User: The target is a YokE-like PH domain-containing protein from Arcobacteraceae.

Target sequence: MKRTAFEKDSNSPLAELFLTVRDYVKICIGNNVIEKQNENTTTFFTKDGGYCYIKAYDEYIHIGWLRGKHLKDKYSLLSGTAKTIRGQKIVCFDKTTRETIRYYVEQTVMFLIEYNELKKIRNHIKNKIQLSL

Starting nanobody: QVQLVESGGGLVQAGGSLRLSCAASGFTVSSRMMGWYRQAPGKQRELVAAIFVNGGKYYADFVEGRFTISRGNAKNTVYLQMNSLSVEDTAVYYCATEEQPRGQTQETYWGQGTQVTVSS

This is the structural model for those sequences.
Amino acid sequence: MKRTAFEKDSNSPLAELFLTVRDYVKICIGNNVIEKQNENTTTFFTKDGGYCYIKAYDEYIHIGWLRGKHLKDKYSLLSGTAKTIRGQKIVCFDKTTRETIRYYVEQTVMFLIEYNELKKIRNHIKNKIQLSL
Amino acid sequence: QVQLVESGGGLVQAGGSLRLSCAASGFTVSSRMMGWYRQAPGKQRELVAAIFVNGGKYYADFVEGRFTISRGNAKNTVYLQMNSLSVEDTAVYYCATEEQPRGQTQETYWGQGTQVTVSS
């Protein structure tokens, strides 16, 4: 039976940093956070959508922001060329690092609010078209 | 089995201090994030402070430097030192920790709470 990524990462050389970053991400998202653990990643959601995943590497913790392409990147810490996901590397848990994590969580909240409002508008228009048939 | 027992609450005048204790059993307090939450009448429970596995600390903005979270590993206990208390700090204070969850289900373990009442 394969271990989850969480089990691997929480027993890695960077376990203390990994657990600290994981716990802080959950604090920033709030009480309604949903954590999903599978073989490959530890991922955080709310009912409004996905936020990020985390993973421990040899020298840093990786945060993959699921909506990363759409976030304002005022700290210039997001990297990668994937369709939407952008990575942030965490090497220590200091005040500056906490500020950047909180910022990207807040940007994700703003994106998800806008995204879900647009989805409601599209569904309303679709329903009116169907009713006019 | 995880147990959390809070103590140290009581009645205190505004400007006063209290030290809350959360004695833990069934796990080691340094192996998990430990949190203090509070719930005032008619309000939702809110995070006050947390201590992370690596010893790092988090405080809610309303704490404004007045509270300090710490842990005593020899006694397997987490503390909340509360100074410069105001009436707005009146609440039931809860100690909490999280089981290491799998999938979508998470379990939070709570103590029974300790009442803090701040009189003007």
């Amino acid at each position: 039976m394969k271990r989850t990524a969480f089990e691997k990462d929480s027993n890695s050389p960077l376990a203390e940093l990994f657990l600290t970053v994981r716990d802080y991400v959950k604090i920033c998202i709030g009480n309604n956070v949903i954590e999903k653990q599978n073989e490959n990643t530890t991922t955080f959601f709310t009912k409004d959508g996905g936020y990020c995943y985390i993973k421990a590497y040899d020298e840093y913790i990786h945060i993959g922001w699921l909506r990363g392409k759409h976030l304002k990147d005022k700290y210039s810490l997001l990297s990668g060329t994937a369709k939407t996901i952008r990575g942030q590397k965490i090497v220590c848990f200091d005040k500056t690092t906490r500020e950047t994590i909180r910022y990207y969580v807040e940007q994700t909240v703003m994106f998800l609010i806008e995204y879900n409002e647009l989805k409601k508008i599209r569904n309303h228009i679709k329903n009116k078209i169907q009713l006019s048939l | 089995q995880v147990q959390l027992v809070e103590s140290g609450g009581g009645l205190v005048q505004a400007g006063g201090s209290l030290r809350l204790s959360c004695a833990a059993s069934g796990f080691t307090v340094s192996s998990r994030m430990m949190g203090w939450y509070r719930q005032a009448p008619g309000k939702q429970r809110e995070l006050v402070a947390a201590i992370f596995v690596n010893g790092g600390k988090y405080y809610a903005d309303f704490v404004e430097g007045r509270f300090t979270i710490s842990r005593g590993n020899a006694k397997n206990t987490v503390y909340l030192q509360m100074n410069s208390l105001s009436v707005e700090d009146t609440a039931v204070y809860y100690c909490a920790t999280e089981e290491q969850p799998r999938g979508q289900t998470q379990e939070t373990y709570w103590g029974q709470g300790t009442q803090v009442t701040v009189s003007s």

Expert: The complexes described here are computer models, and every binding outcome is predicted from them rather than measured.

User: Numbering sequentially along the nanobody, what does Q104G in CDR3 do?

Expert: It ranks about level with the starting design, which remains the running best. The glutamine only grazes target E35, and glycine grazes E35 and Q37, so this side chain seems to contribute little.

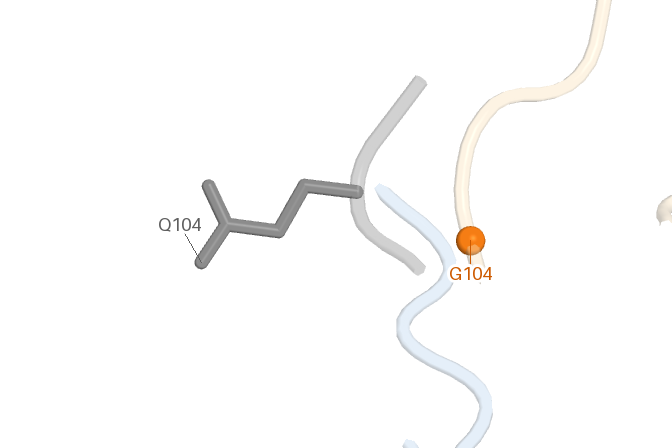
Q104G, with the old side chain gray and the new residue orange; target residues, blue in close-ups, are too distant to appear here. Here and below, any dashes link polar atoms that lie close in one sampled model; the discussion ignores those that don't recur across predictions.

User: What about Q106L, in the same loop?

Expert: It is predicted to bind more weakly. Q106 hydrogen-bonds to target K26 and rests against E35. Leucine's side chain cannot form that bond, a possible cost, but the variant's placement is too uncertain to establish the cause.

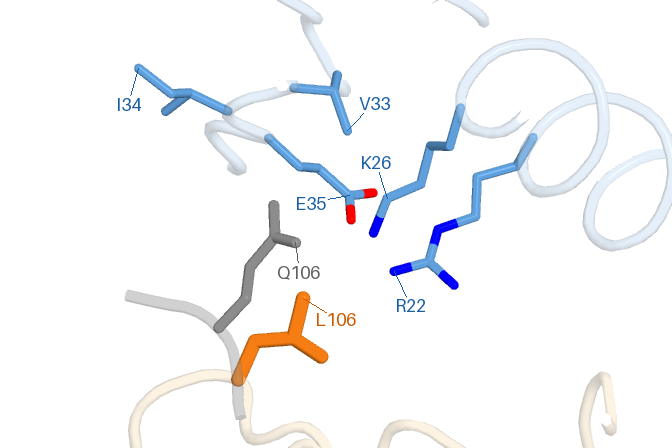
Q106L overlaid on the earlier pose, near target R22, K26 and E35.

User: And P101Y, also in CDR3?

Expert: It ranks worse. P101 lightly contacts target R22, E35 and Q37, while the tyrosine variant has no reliable placement. Exchanging a compact, rigid proline for a bulky aromatic may not suit the loop as it stands.

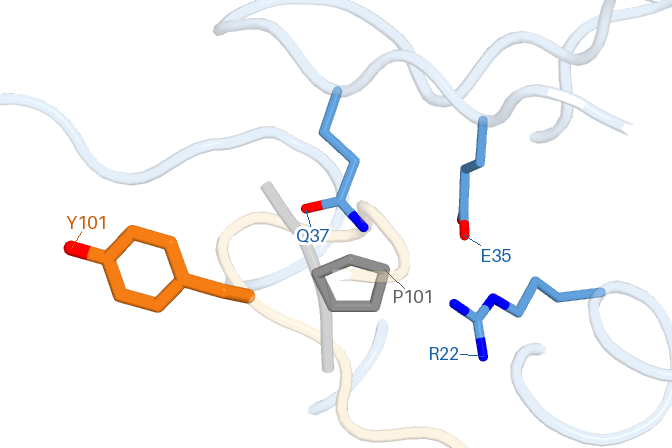
P101Y overlaid on the earlier pose, beside target R22, E35 and Q37.

User: How does F52W in CDR2 fare?

Expert: It comes out far behind in the prediction. F52 nestles among target T20, D23, Y24, I27 and F93, a largely helical patch. Tryptophan's larger ring may not fit there, though no dependable model shows where it goes.

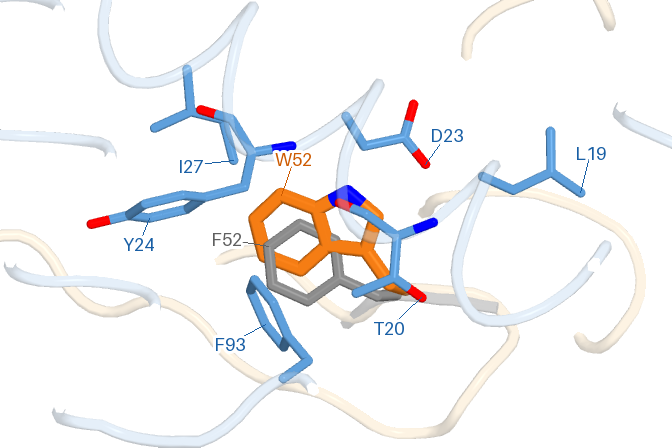
F52W overlaid on the earlier pose, among target T20, D23, Y24, I27 and F93.

User: What happens with P101Q?

Expert: Predicted binding is essentially unchanged, and the mutation is not kept. Glutamine makes no lasting contact, which suggests that proline's light touches on target R22, E35 and Q37 matter little in this design.

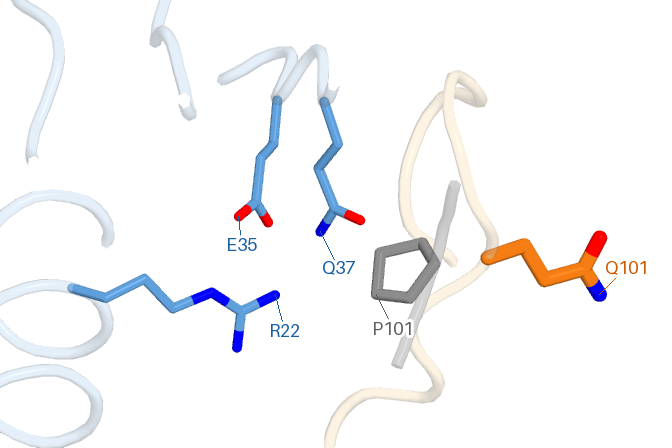
P101Q with target R22, E35 and Q37.

User: And F52M?

Expert: This is expected to be a far weaker binder. Its contacts cannot be assigned reliably, but flexible methionine lacks the flat ring that lies against target Y24, I27 and F93. Together with tryptophan, it suggests that this patch needs phenylalanine's shape as well as a hydrophobic surface.

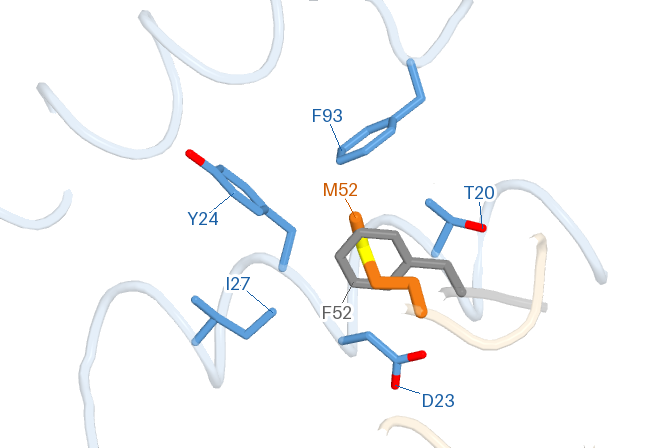
F52M with target T20, D23, Y24, I27 and F93.

User: What does Y58A in CDR2 do?

Expert: It is predicted to destabilize the complex. Y58 lies against Y24 and I27 on the target helix. The variant's binding position is uncertain, but alanine is probably too short to cover that hydrophobic surface.

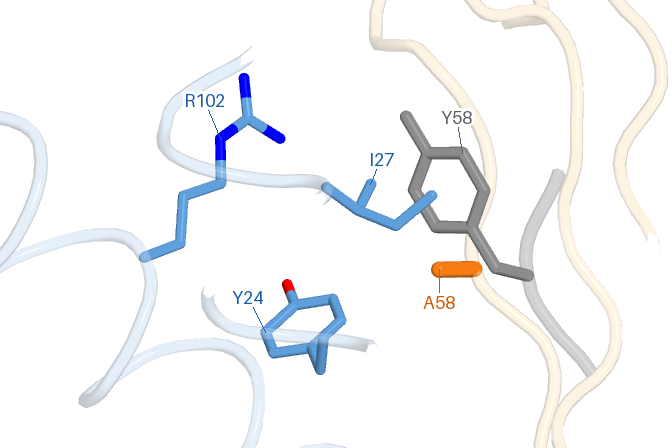
Y58A with target Y24, I27 and R102.

User: How about M33E in CDR1?

Expert: It ranks far worse. M33 sits against target D23 and I27. Glutamate would bring a negative charge next to an acid and a hydrophobic side chain, a plausible penalty, although the variant yields no trustworthy arrangement.

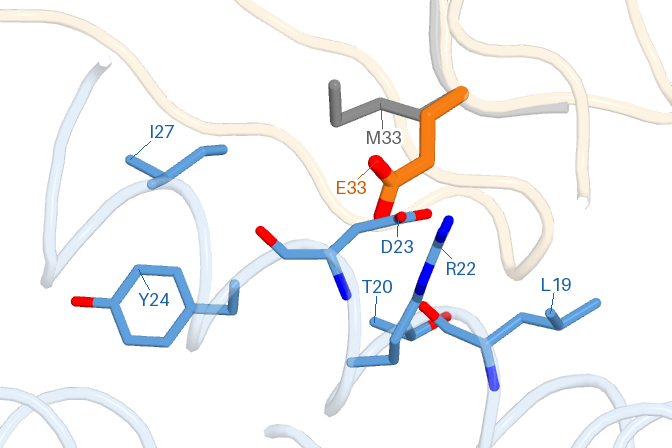
M33E overlaid on the earlier pose, with target residues including D23 and I27.

User: And N54G in CDR2?

Expert: It is predicted to bind far more weakly. N54 leans on target T20, and the glycine variant cannot be placed with confidence. Removing the side chain may both sacrifice that contact and loosen the loop.

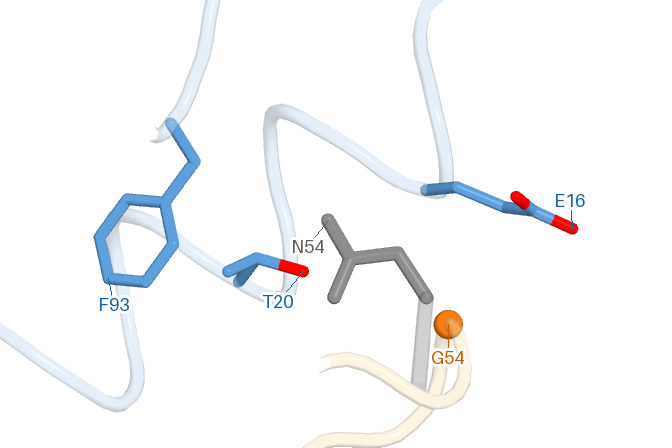
N54G with target E16, T20 and F93.

User: What about K57A, in that loop too?

Expert: It comes out ahead of the starting design in the prediction and becomes the running best. Neither lysine nor alanine makes a persistent target contact here, so the contacts do not explain the gain.

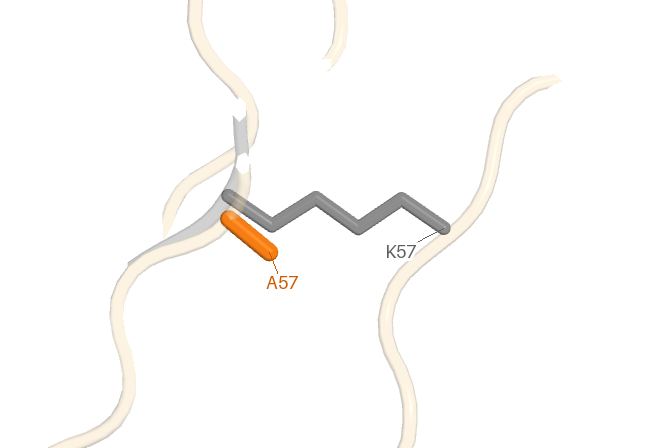
K57A, with no target residue near enough to draw.

User: With A57 in place, what does Q106T do?

Expert: It is predicted to bind more tightly and is carried forward. In the K57A design, Q106 hydrogen-bonds to target R22, K26 and E35 and rests against E35. The shorter threonine only brushes those residues, and binder Y58 loses its packing against target Y24. These losses leave the gain unexplained, and they suggest that lost hydrogen bonding alone does not account for the leucine result.

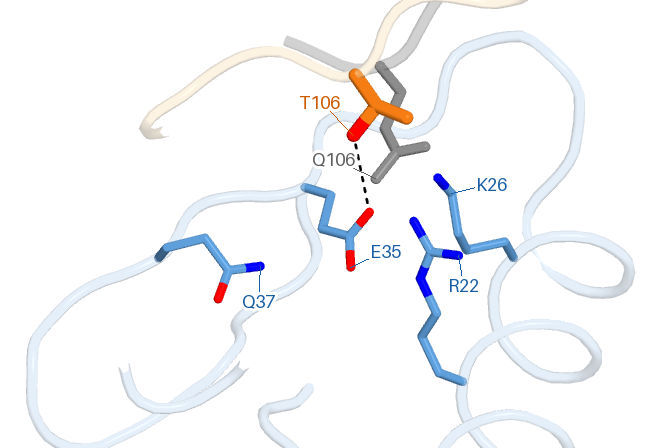
Q106T with target R22, K26, E35 and Q37.

User: How does P101Y fare alongside A57 and T106?

Expert: It ranks far worse than the running best. Proline now sits snugly against target F6, E35 and Q37, so there may be more to lose by replacing it. Where the tyrosine would settle is unclear.

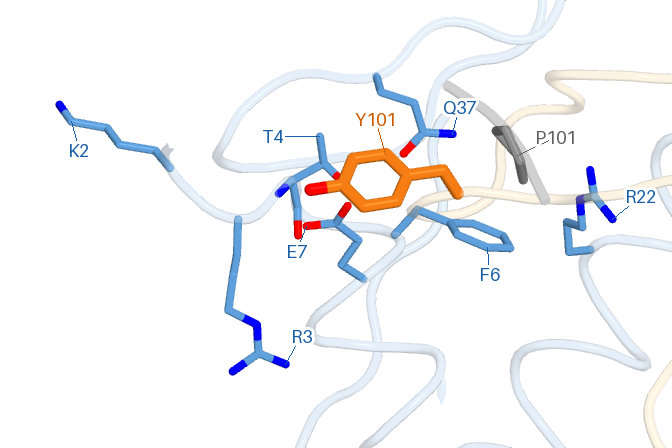
P101Y overlaid on the earlier pose, with target residues including F6, E7, R22 and Q37.

User: What does G56D in CDR2 do?

Expert: It is predicted to stabilize the complex, and joins K57A and Q106T in the running best. Glycine has no consistent target contact, and aspartate just reaches target F93. Binder E98 also comes close to the like-charged target D23. Neither change readily explains the improvement.

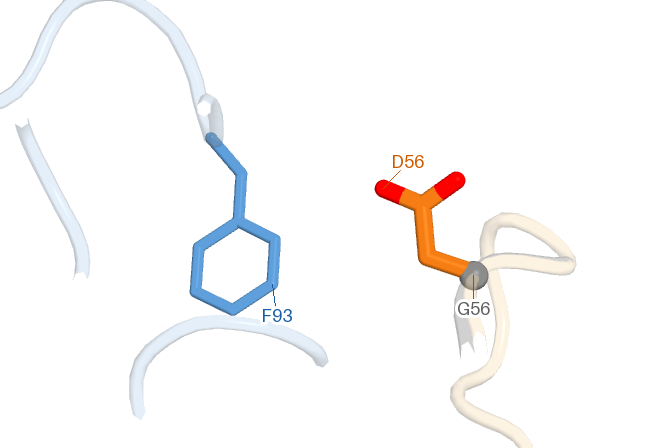
G56D with target F93.

User: And P101Y with D56 present?

Expert: It comes out behind in the prediction. Proline fits against target F6, R22 and Q37, whereas tyrosine retains only F6. The narrower contact may be the cost in this version of the loop.

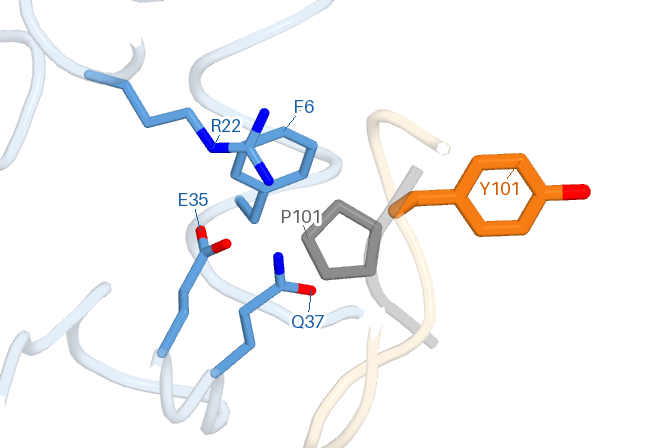
P101Y with target F6, R22, E35 and Q37.

User: What happens with M33K?

Expert: It is expected to be a weaker binder and is dropped. Lysine keeps methionine's contact with target D23 but loses I27, and a new salt bridge between binder D56 and target R98 does not make up the difference. Since either charge at position 33 ranks worse, hydrophobic contact with I27 is probably what counts.

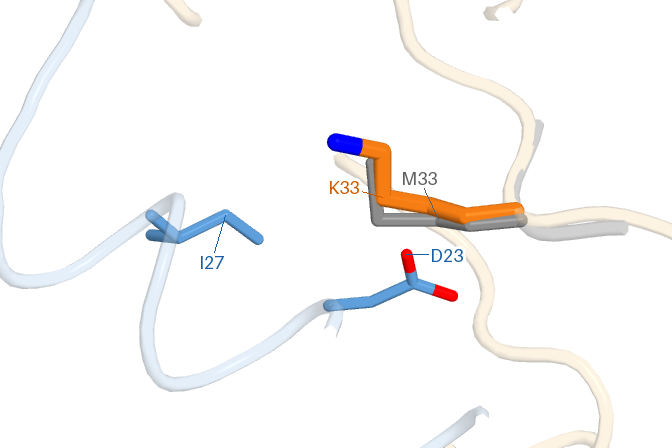
M33K with target D23 and I27.

User: What about P101Y and Q104G together?

Expert: The pair is predicted to bind more tightly and becomes the running best. Position 101 gives up its packing against target F6, R22 and Q37 for a glancing contact with E7. Position 104 goes from brushing target E35 and Q37 to brushing T4, E7 and Q37. Nearby, binder Q100 gains a hydrogen bond to target Q37, the backbone of binder G103 gains one to target E7, and binder E98 is no longer close to target D23.

P101Y alone ranks worse on this same background, so glycine's flexibility may let the loop accommodate tyrosine and form those bonds. Q104G alone appears only on the starting design, where it is neutral, so the tyrosine's own contribution is unresolved.

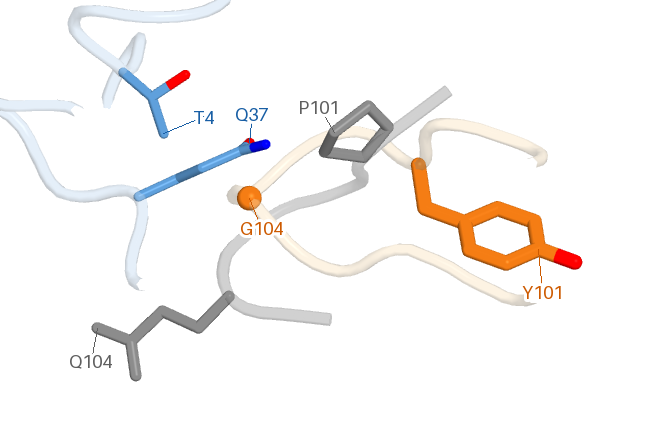
P101Y and Q104G, with the old binder overlaid on the new pose near target T4 and Q37.

User: Which design is best overall?

Expert: The one carrying G56D, K57A, P101Y, Q104G and Q106T. It ranks far better than the start, and its interface is modelled with confidence.

Final sequence: QVQLVESGGGLVQAGGSLRLSCAASGFTVSSRMMGWYRQAPGKQRELVAAIFVNGDAYYADFVEGRFTISRGNAKNTVYLQMNSLSVEDTAVYYCATEEQYRGGTTETYWGQGTQVTVSS

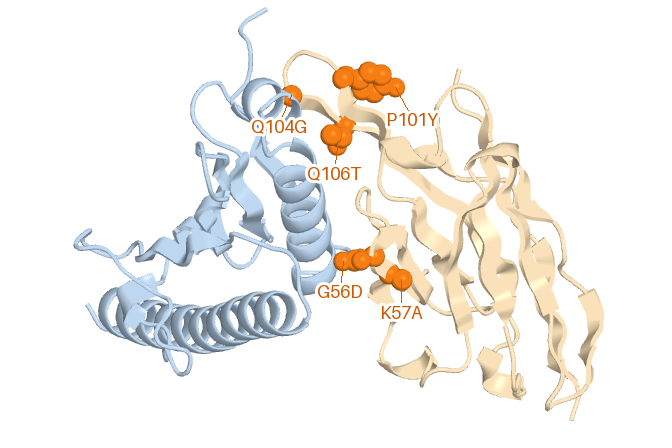
The whole final complex, with the target pale blue, the binder pale orange and side chains that differ from the start as orange spheres.

User: What does this target want from a binder?

Expert: The predictions favor close, mostly hydrophobic packing on the target helix around T20, D23, Y24 and I27. On the binder, that means phenylalanine at 52, uncharged methionine at 33, a large side chain such as tyrosine at 58, and asparagine rather than glycine at 54. Binder L47 and V53 extend this surface onto target I27 and L19.

Polar contacts surround it in the final model. Binder E98 forms salt bridges with target R22 and K26 despite lying near E35, and binder Q100 rests on target F6 while hydrogen-bonding to Q37. Backbone hydrogen bonds link binder R45, A57 and G103 to target N31, R98 and E7, respectively, though their individual worth is untested.

The predictions also favor aspartate at binder position 56, alanine at 57 and threonine at 106, for reasons the contacts leave open. They disfavor a charge at 33, tryptophan or methionine at 52, trimming 54 or 58, leucine at 106, and tyrosine at 101 unless glycine accompanies it at 104.